# An antibody Fv against competence protein TfoX

The starting design was an antibody Fv modelled against a largely helical face of the bacterial competence protein TfoX, with the heavy chain supplying most of the interface. All structures and changes in binding described here were computed, and none was checked by experiment.

Target: MSKPLQNDLPGLGPKSLAMLAAAGIHDRAALQRLGAVAAYLQIKRAGQPPSLNLLWALEGALTGQHWQTVAREERTRLLLTLDAAQHPPSP

Starting design: VH: QVQLVQSGAEVKKPGASVKVSCKGSGYTFTDYPIHWVRQAPGQRLEWIGEIDPEDGKAKYNQKFKGRVTLTVDISASTAYMELSSLRSEDTAVYYCARELHLKLFTIWGQGTLVTVSS VL: DVVMTQSPLSLPVTPGEPASISCRSSQSVLGNNDKNYLNWYLQKPGQSPQLLIYGGSNRLSGVPDRFSGSGSGTDFTLKISRVEAEDVGVYYCMQGVQLPLTFGQGTKVEIK

Co-folded model of the target and the binder:
Amino acid sequence: MSKPLQNDLPGLGPKSLAMLAAAGIHDRAALQRLGAVAAYLQIKRAGQPPSLNLLWALEGALTGQHWQTVAREERTRLLLTLDAAQHPPSP
Amino acid sequence: QVQLVQSGAEVKKPGASVKVSCKGSGYTFTDYPIHWVRQAPGQRLEWIGEIDPEDGKAKYNQKFKGRVTLTVDISASTAYMELSSLRSEDTAVYYCARELHLKLFTIWGQGTLVTVSS
Amino acid sequence: DVVMTQSPLSLPVTPGEPASISCRSSQSVLGNNDKNYLNWYLQKPGQSPQLLIYGGSNRLSGVPDRFSGSGSGTDFTLKISRVEAEDVGVYYCMQGVQLPLTFGQGTKVEIK
């Protein structure tokens, strides 16, 4: 039996947890298997495009970083991964 | 999916103004700055300015200050560049570009040709 | 303004042979965060520019590994190890360290 989502994912508030659940992402193991970028895209496909604050929060929940630290230190890596998943670049 | 789509080509007389639009789709518009860059025929790329859609604040190349205004309409996910007091030297293709981070322009609009002729 | 100077401005290349493009800035493009704000763009005929290399040496995902960037501070190089027909276009370096953002003159690469 998976743990409650809120207890597994520090730094995610009720709105973020609801978006994960609506996208079929119900525990840490599911989020960890997808990774933050794929989870963000899965949430986007299930509804309105979420803000990048969600992306930082998802990564931080998996790595133990605060979302502001993620937004400052991992921004380029995460955004290039996101762009690649949505629009493979044309050389 | 993620794209910037610009308004169509414009022909203007000297002294007129032009307003070019740049509609973002497939992403949260307020999360990324929009830059404007132009290219006159046979010339290098030239930066015009940038605007942060979150707060509407713009920064301009001093060369264009006083003639260019950058704005956004968040509800329409659209950025605008208005250039006034047009001269023949302003004939160029005008691009919008989305900044990912640290001045990386990863998504570009298709360009808008503005022709200024008597 | 930071002046970006590219050489050569025209580079005819036999297919399969290497190409090398130099970009020099009038001031260091190294930011306070120790990152080089130097990007390389390719503008293929009739197209918008596309990013190839950022930070002087980092290839964007999907850019072939025959492209490589090197350099630091004021001197940067873009190399194509074996030029292919699809590599034709104008290559621009751009500095992002201070406003106004500035581009080099461009290097036109074409097949001879």
């Amino acid at each position: 039996m998976s743990k409650p989502l809120q207890n597994d994912l520090p730094g995610l508030g009720p709105k973020s947890l609801a978006m994960l659940a609506a996208a079929g992402i119900h525990d840490r193991a599911a989020l960890q298997r997808l990774g933050a970028v794929a989870a963000y895209l899965q949430i986007k496909r299930a509804g309105q495009p979420p803000s990048l604050n969600l992306l930082w929060a998802l990564e931080g929940a998996l790595t133990g970083q605060h979302w502001q630290t993620v937004a400052r230190e991992e921004r380029t890596r995460l955004l290039l991964t996101l762009d690649a998943a949505q629009h493979p670049p044309s050389p | 999916q993620v794209q910037l789509v610009q308004s169509g080509a414009e022909v203007k007389k000297p002294g007129a103004s032009v307003k070019v639009s740049c509609k973002g789709s497939g992403y949260t518009f307020t999360d990324y700055p929009i830059h404007w860059v132009r290219q006159a025929p046979g010339q290098r790329l030239e930066w015009i300015g940038e605007i942060d859609p979150e707060d509407g604040k713009a920064k301009y190349n001093q060369k264009f200050k006083g003639r260019v205004t950058l704005t956004v309409d968040i509800s329409a996910s659209t950025a605008y560049m208005e250039l006034s007091s047009l001269r023949s030297e302003d004939t160029a293709v005008y691009y919008c570009a989305r900044e990912l981070h640290l001045k990386l322009f990863t998504i570009w609009g298709q360009g808008t040709l503005v022709t200024v002729s008597s | 303004d930071v002046v970006m100077t590219q050489s050569p401005l025209s580079l005819p290349v036999t297919p399969g042979e290497p190409a090398s493009i130099s970009c020099r800035s009038s001031q260091s493009v190294l930011g306070n965060n120790d990152k080089n704000y130097l990007n390389w763009y390719l503008q293929k005929p009739g197209q918008s520019p596309q990013l190839l290399i950022y930070g002087g040496s980092n290839r964007l995902s999907g850019v072939p590994d025959r492209f490589s960037g090197s350099g630091s501070g004021t001197d940067f190089t873009l190399k194509i190890s074996r030029v292919e027909a699809e590599d034709v276009g104008v290559y621009y370096c751009m500095q992002g360290v201070q406003l106004p953002l500035t581009f080099g003159q461009g290097t036109k690469v074409e097949i001879k």

Residues are numbered sequentially along each chain. CDR-H1 lay across target Lys44 and the stretch from Pro49 to Leu52, with heavy-chain Tyr32 reaching target Leu79. CDR-H3 met the target helix running from Arg75 past Asp83, where heavy-chain Arg98 and Thr106 engaged the aspartate. Light-chain Tyr54 and Leu60 rested on target Leu80.

## The periphery and CDR-H1

The first mutant had glycine in place of light-chain Asn33, which made no lasting contact with the target. The prediction was for steady binding, and the starting design remained the baseline, the best design so far. Glycine was equally unengaged, which probably explained the result.

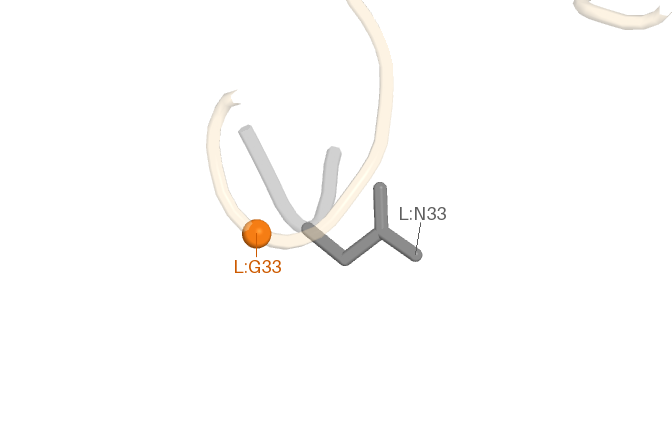
Glycine in place of light-chain Asn33, with old side chains gray, new ones orange and target residues blue in the close-ups, although none is near enough here. Here and below, any dashes link polar atoms that lie close in one sampled model; only those that persist from model to model count as bonds in the text.

Isoleucine in place of heavy-chain Thr28 was paired with tyrosine in place of light-chain Leu60. The threonine had hydrogen-bonded to the backbone of target Pro49 and Pro50 and touched Ser51; the leucine had met target Leu80. Taken together, the substitutions appeared to disfavor predicted binding and were dropped. No reliable pose emerged, so lost hydrogen bonds and crowding by tyrosine both remained possible causes.

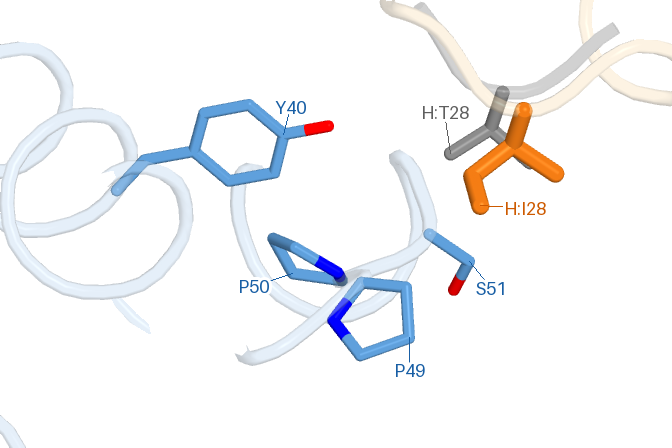
Isoleucine in place of heavy-chain Thr28, beside target Tyr40, Pro49, Pro50 and Ser51.

Lysine in place of heavy-chain Glu54 and glycine in place of heavy-chain Lys103 altered residues without stable target contacts. The pair favored modelled binding and became the baseline. Neither new residue engaged the target, but the backbones of heavy-chain Asp31 and Leu100 gained hydrogen bonds to target Arg75. Glycine may have let CDR-H3 settle differently, although neither substitution was tested alone.

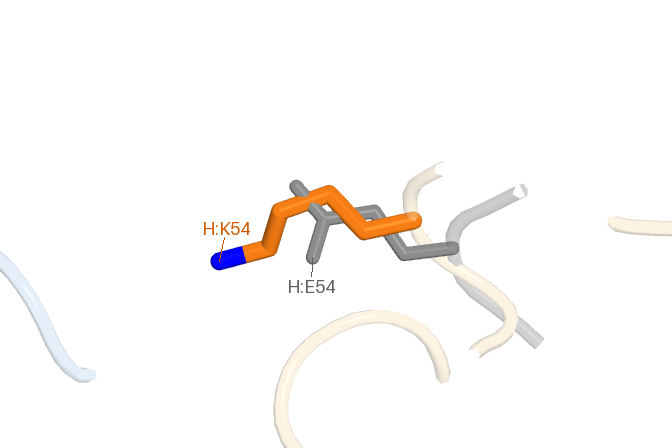
Lysine in place of heavy-chain Glu54, with no target residue near enough to draw.

Phenylalanine was next put in place of heavy-chain Asp31, which lay against target Leu52, hydrogen-bonded to that residue's backbone, and used its own backbone to reach target Arg75. Looser binding was predicted, and aspartate was retained. The ring touched target Ser51 and Leu52, but both hydrogen bonds disappeared and the pose shifted. Heavy-chain Gly26, Thr28 and Tyr32 lost their respective interactions with target Lys44, Pro50 and Leu52, suggesting that aspartate had held the whole loop in register.

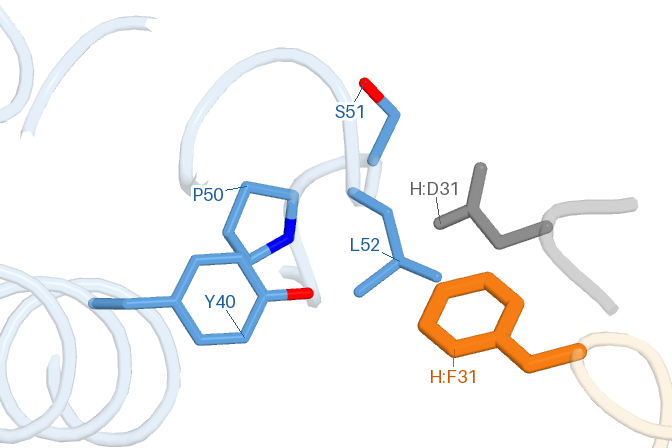
Phenylalanine in place of heavy-chain Asp31, beside target Tyr40, Pro50, Ser51 and Leu52.

## CDR-H3 and its neighbors along the helix

Arginine in place of heavy-chain Gly26 accompanied lysine in place of heavy-chain Arg98. The glycine backbone had hydrogen-bonded to target Lys44, and Arg98 had formed a salt bridge with target Asp83. Together they appeared to disfavor computed binding strongly and were rejected. The complex could not be placed with confidence. Lysine may have failed to reproduce arginine's pairing with the carboxylate, or CDR-H1 may have needed glycine's backbone freedom.

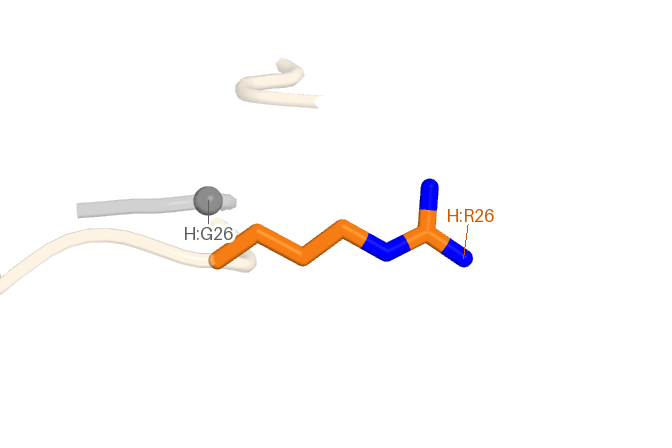
Arginine in place of heavy-chain Gly26, with no target residue within drawing range.

Isoleucine in place of heavy-chain Leu100 altered a residue that touched target Leu79 and Leu80 and hydrogen-bonded through its backbone to Arg75. This substitution favored predicted binding and entered the baseline. Isoleucine kept target Arg75 and Leu79 but released Leu80; heavy-chain Thr28 regained target Ser51, while heavy-chain His101 left target Arg75. The contacts did not readily explain the gain, though branching nearer the backbone may have steadied the loop.

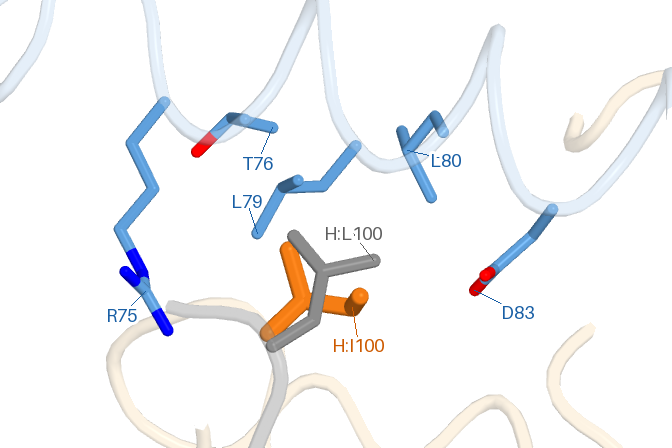
Isoleucine in place of heavy-chain Leu100, among target Arg75, Thr76, Leu79, Leu80 and Asp83.

Phenylalanine in place of heavy-chain Thr28 was combined with tryptophan in place of light-chain Tyr54. The threonine had bonded to the target backbone at Pro49 and Pro50 and touched Ser51, while the tyrosine lay on target Leu80. Binding was expected to stay about level, and the baseline stood. Phenylalanine leaned on target Pro50 and Ser51, and tryptophan on Thr76 and Leu80, so added packing perhaps offset the lost hydrogen bonds.

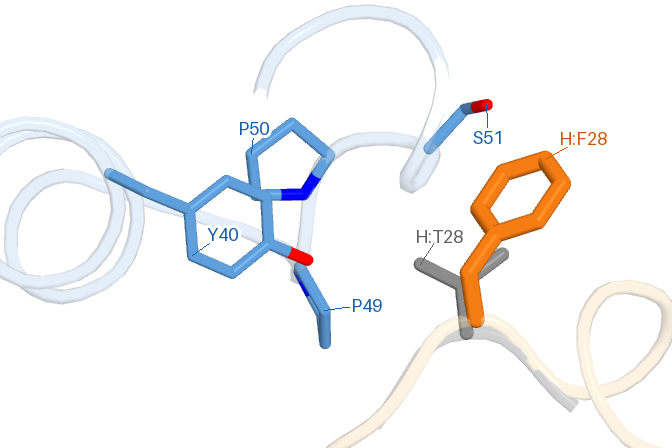
Phenylalanine in place of heavy-chain Thr28, beside target Tyr40, Pro49, Pro50 and Ser51.

Another mutant carried asparagine in place of heavy-chain Tyr32, which spanned target Leu52 and Leu79, and aspartate in place of heavy-chain Glu99, which grazed target Arg75. The combination appeared to disfavor modelled binding severely and was discarded. It yielded no dependable pose. A small polar amide probably could not cover two leucines as the ring had, though the shorter acid may have contributed.

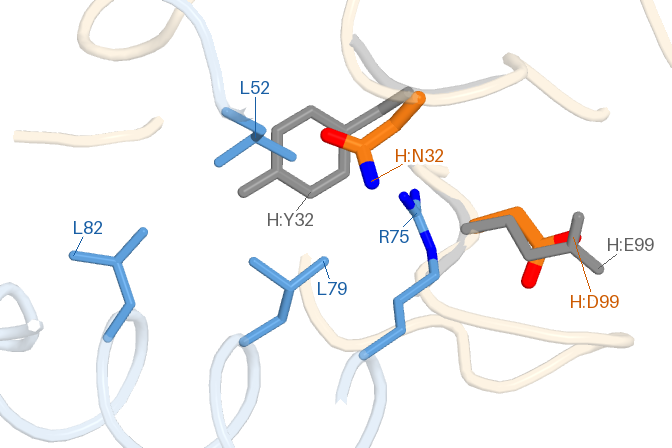
Asparagine and aspartate in place of heavy-chain Tyr32 and Glu99, overlaid on the earlier pose with target Leu52, Arg75, Leu79 and Leu82.

Arginine in place of heavy-chain Tyr32, with lysine in place of heavy-chain Arg98, changed both that leucine contact and the salt bridge to target Asp83. The pair greatly disfavored predicted binding and was set aside. Its placement was uncertain. A charge beside the target leucines and altered pairing with the aspartate were each plausible causes.

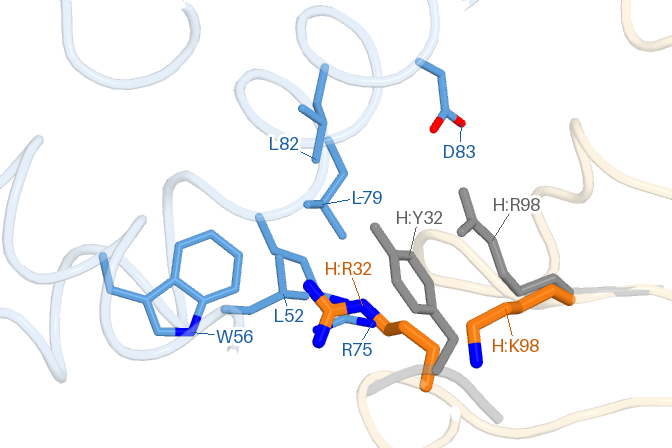
Arginine and lysine in place of heavy-chain Tyr32 and Arg98, overlaid on the earlier pose with target Leu52, Trp56, Arg75, Leu79, Leu82 and Asp83.

## CDR-H1 and the light-chain flank

Glycine in place of heavy-chain Pro33 removed a ring that only brushed target Arg75. Computed binding held roughly steady, and proline stayed. Glycine made no persistent contact, suggesting that neither proline's rigidity nor its touch mattered much.

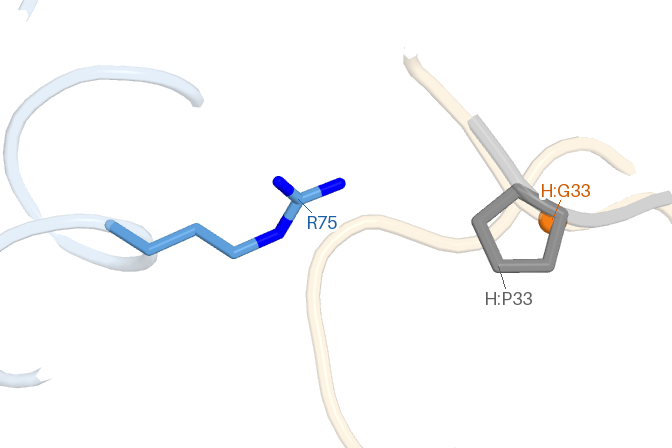
Glycine in place of heavy-chain Pro33, near target Arg75.

Leucine in place of light-chain Ser61 enlarged a residue that scarcely reached target Ala84. On its own, it appeared neutral for predicted binding and was not adopted. Leucine did settle against the alanine, but this peripheral contact was presumably too small to matter.

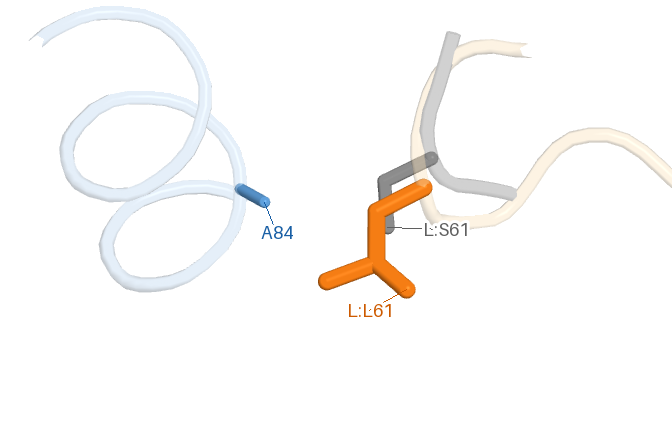
Leucine in place of light-chain Ser61, near target Ala84.

Leucine in place of heavy-chain Asp31 came with isoleucine in place of light-chain Leu60. The aspartate had touched target Ser51 and Leu52 and hydrogen-bonded with Leu52 and Arg75; the light-chain leucine had covered target Leu80. These substitutions sharply disfavored modelled binding and were abandoned. No trustworthy pose remained. Loss of the aspartate's side-chain hydrogen bond would fit the earlier phenylalanine result, although the light-chain change could not be excluded.

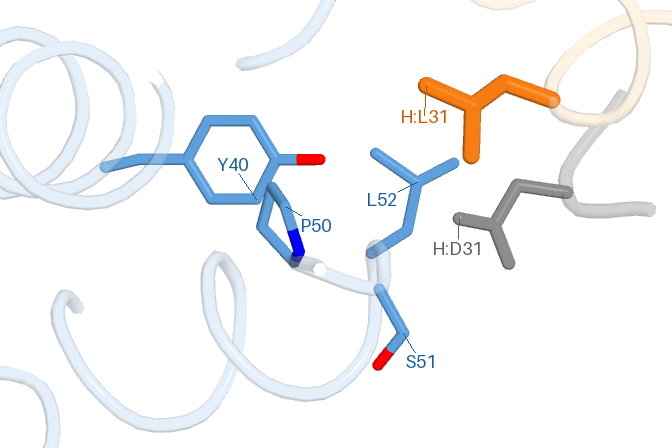
Leucine in place of heavy-chain Asp31, beside target Tyr40, Pro50, Ser51 and Leu52.

Leucine in place of the same heavy-chain Asp31 was then joined by tyrosine in place of heavy-chain Leu104, which skimmed target Thr76. Much looser binding was predicted, leaving the baseline unchanged. The pose was again unresolved. The shared loss of aspartate was the likeliest cause, though tyrosine's bulk may have added to it.

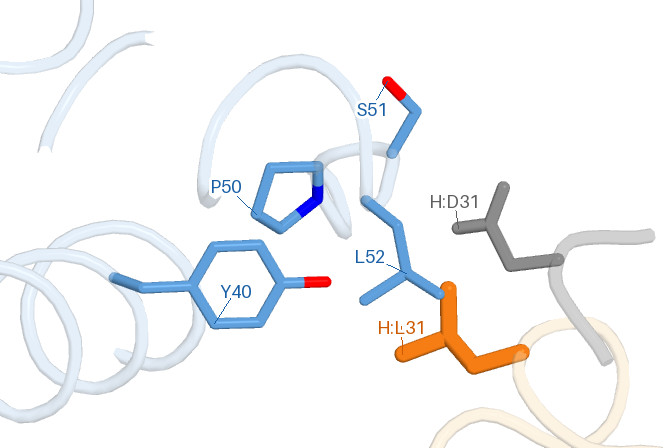
Target Tyr40, Pro50, Ser51 and Leu52 around leucine in place of heavy-chain Asp31.

## The CDR-H3 tip and the interface rim

Arginine in place of heavy-chain Leu102, which had no regular target partner, accompanied isoleucine in place of heavy-chain Leu104, which grazed target Thr76. Jointly they appeared to favor computed binding and became the baseline. Arginine remained unengaged, isoleucine brushed target Thr76 and Leu80, and heavy-chain Thr28 lost target Ser51. These contacts did not account for the improvement, which may have reflected loop shape or charge.

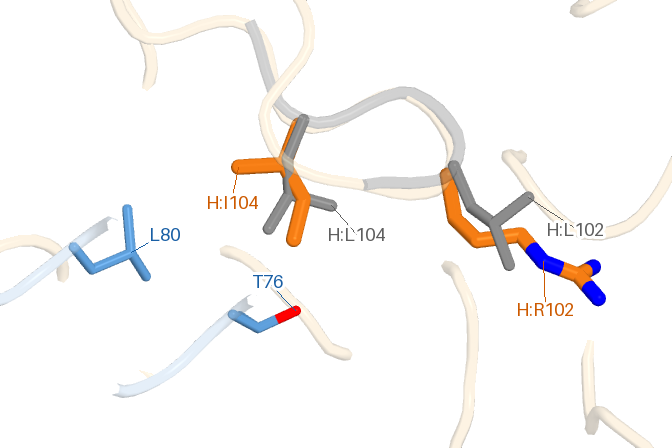
Isoleucine and arginine in place of heavy-chain Leu104 and Leu102, with target Thr76 and Leu80.

Glutamate in place of light-chain Asn33 introduced a charge at a position lacking stable target contact. It had a neutral influence on predicted binding and was not retained. Like glycine, it found no partner, probably because the target lay too far away.

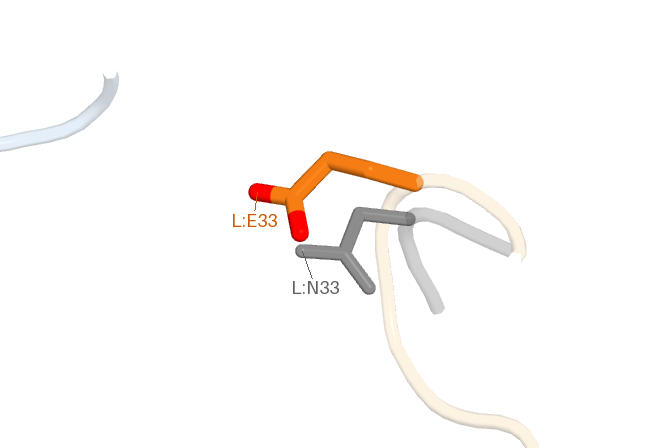
Glutamate in place of light-chain Asn33, with no target residue close enough to show.

Valine in place of heavy-chain Thr28 was tested with tryptophan in place of light-chain Tyr54. The threonine had hydrogen-bonded to the backbone of target Pro50, and the tyrosine had touched target Thr76 and Leu80. Binding was expected to change little, and the baseline held. Valine rested on target Pro49 while tryptophan preserved the tyrosine's contacts, again suggesting an even trade of hydrogen bonding for packing.

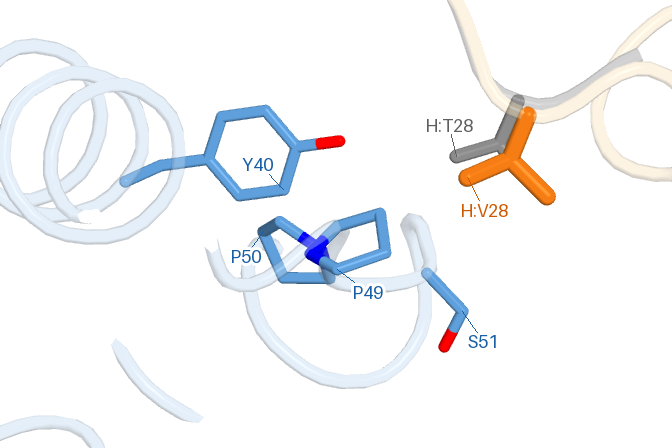
Valine in place of heavy-chain Thr28, beside target Tyr40, Pro49, Pro50 and Ser51.

## The interface as a whole

The best design carried heavy-chain Lys54, Ile100, Arg102, Gly103 and Ile104, with an unchanged light chain. Its predicted binding was far better than that of the start, and its interface was modelled with moderate confidence.

Final design: VH: QVQLVQSGAEVKKPGASVKVSCKGSGYTFTDYPIHWVRQAPGQRLEWIGEIDPKDGKAKYNQKFKGRVTLTVDISASTAYMELSSLRSEDTAVYYCAREIHRGIFTIWGQGTLVTVSS VL: DVVMTQSPLSLPVTPGEPASISCRSSQSVLGNNDKNYLNWYLQKPGQSPQLLIYGGSNRLSGVPDRFSGSGSGTDFTLKISRVEAEDVGVYYCMQGVQLPLTFGQGTKVEIK

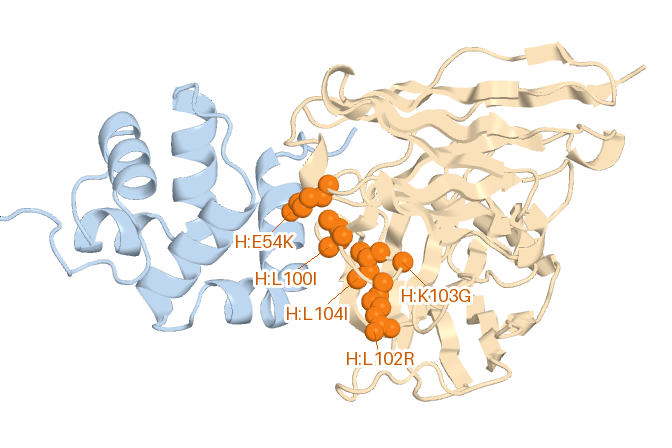
The final complex, with the target pale blue, the binder pale orange and side chains differing from the start as orange spheres.

The predictions favored keeping heavy-chain Asp31 as a hydrogen-bond acceptor for the backbone of target Leu52, the heavy-chain Tyr32 ring across target Leu52 and Leu79, and heavy-chain Arg98, supported by Thr106, against target Asp83. Heavy-chain Gly26 offered its backbone to target Lys44, while an aromatic residue at light-chain 54 and leucine at light-chain 60 covered target Leu80. Of these positions, only heavy-chain 31 was varied alone.

Around that core, the predictions preferred isoleucine to leucine at heavy-chain 100, facing target Leu79, and every gain involved CDR-H3. Extra hydrophobic bulk at the rim brought no evident benefit. The changes to avoid were hydrophobic replacements for heavy-chain Asp31 and, on the evidence of paired substitutions, nonaromatic polar residues at heavy-chain 32 or lysine at heavy-chain 98.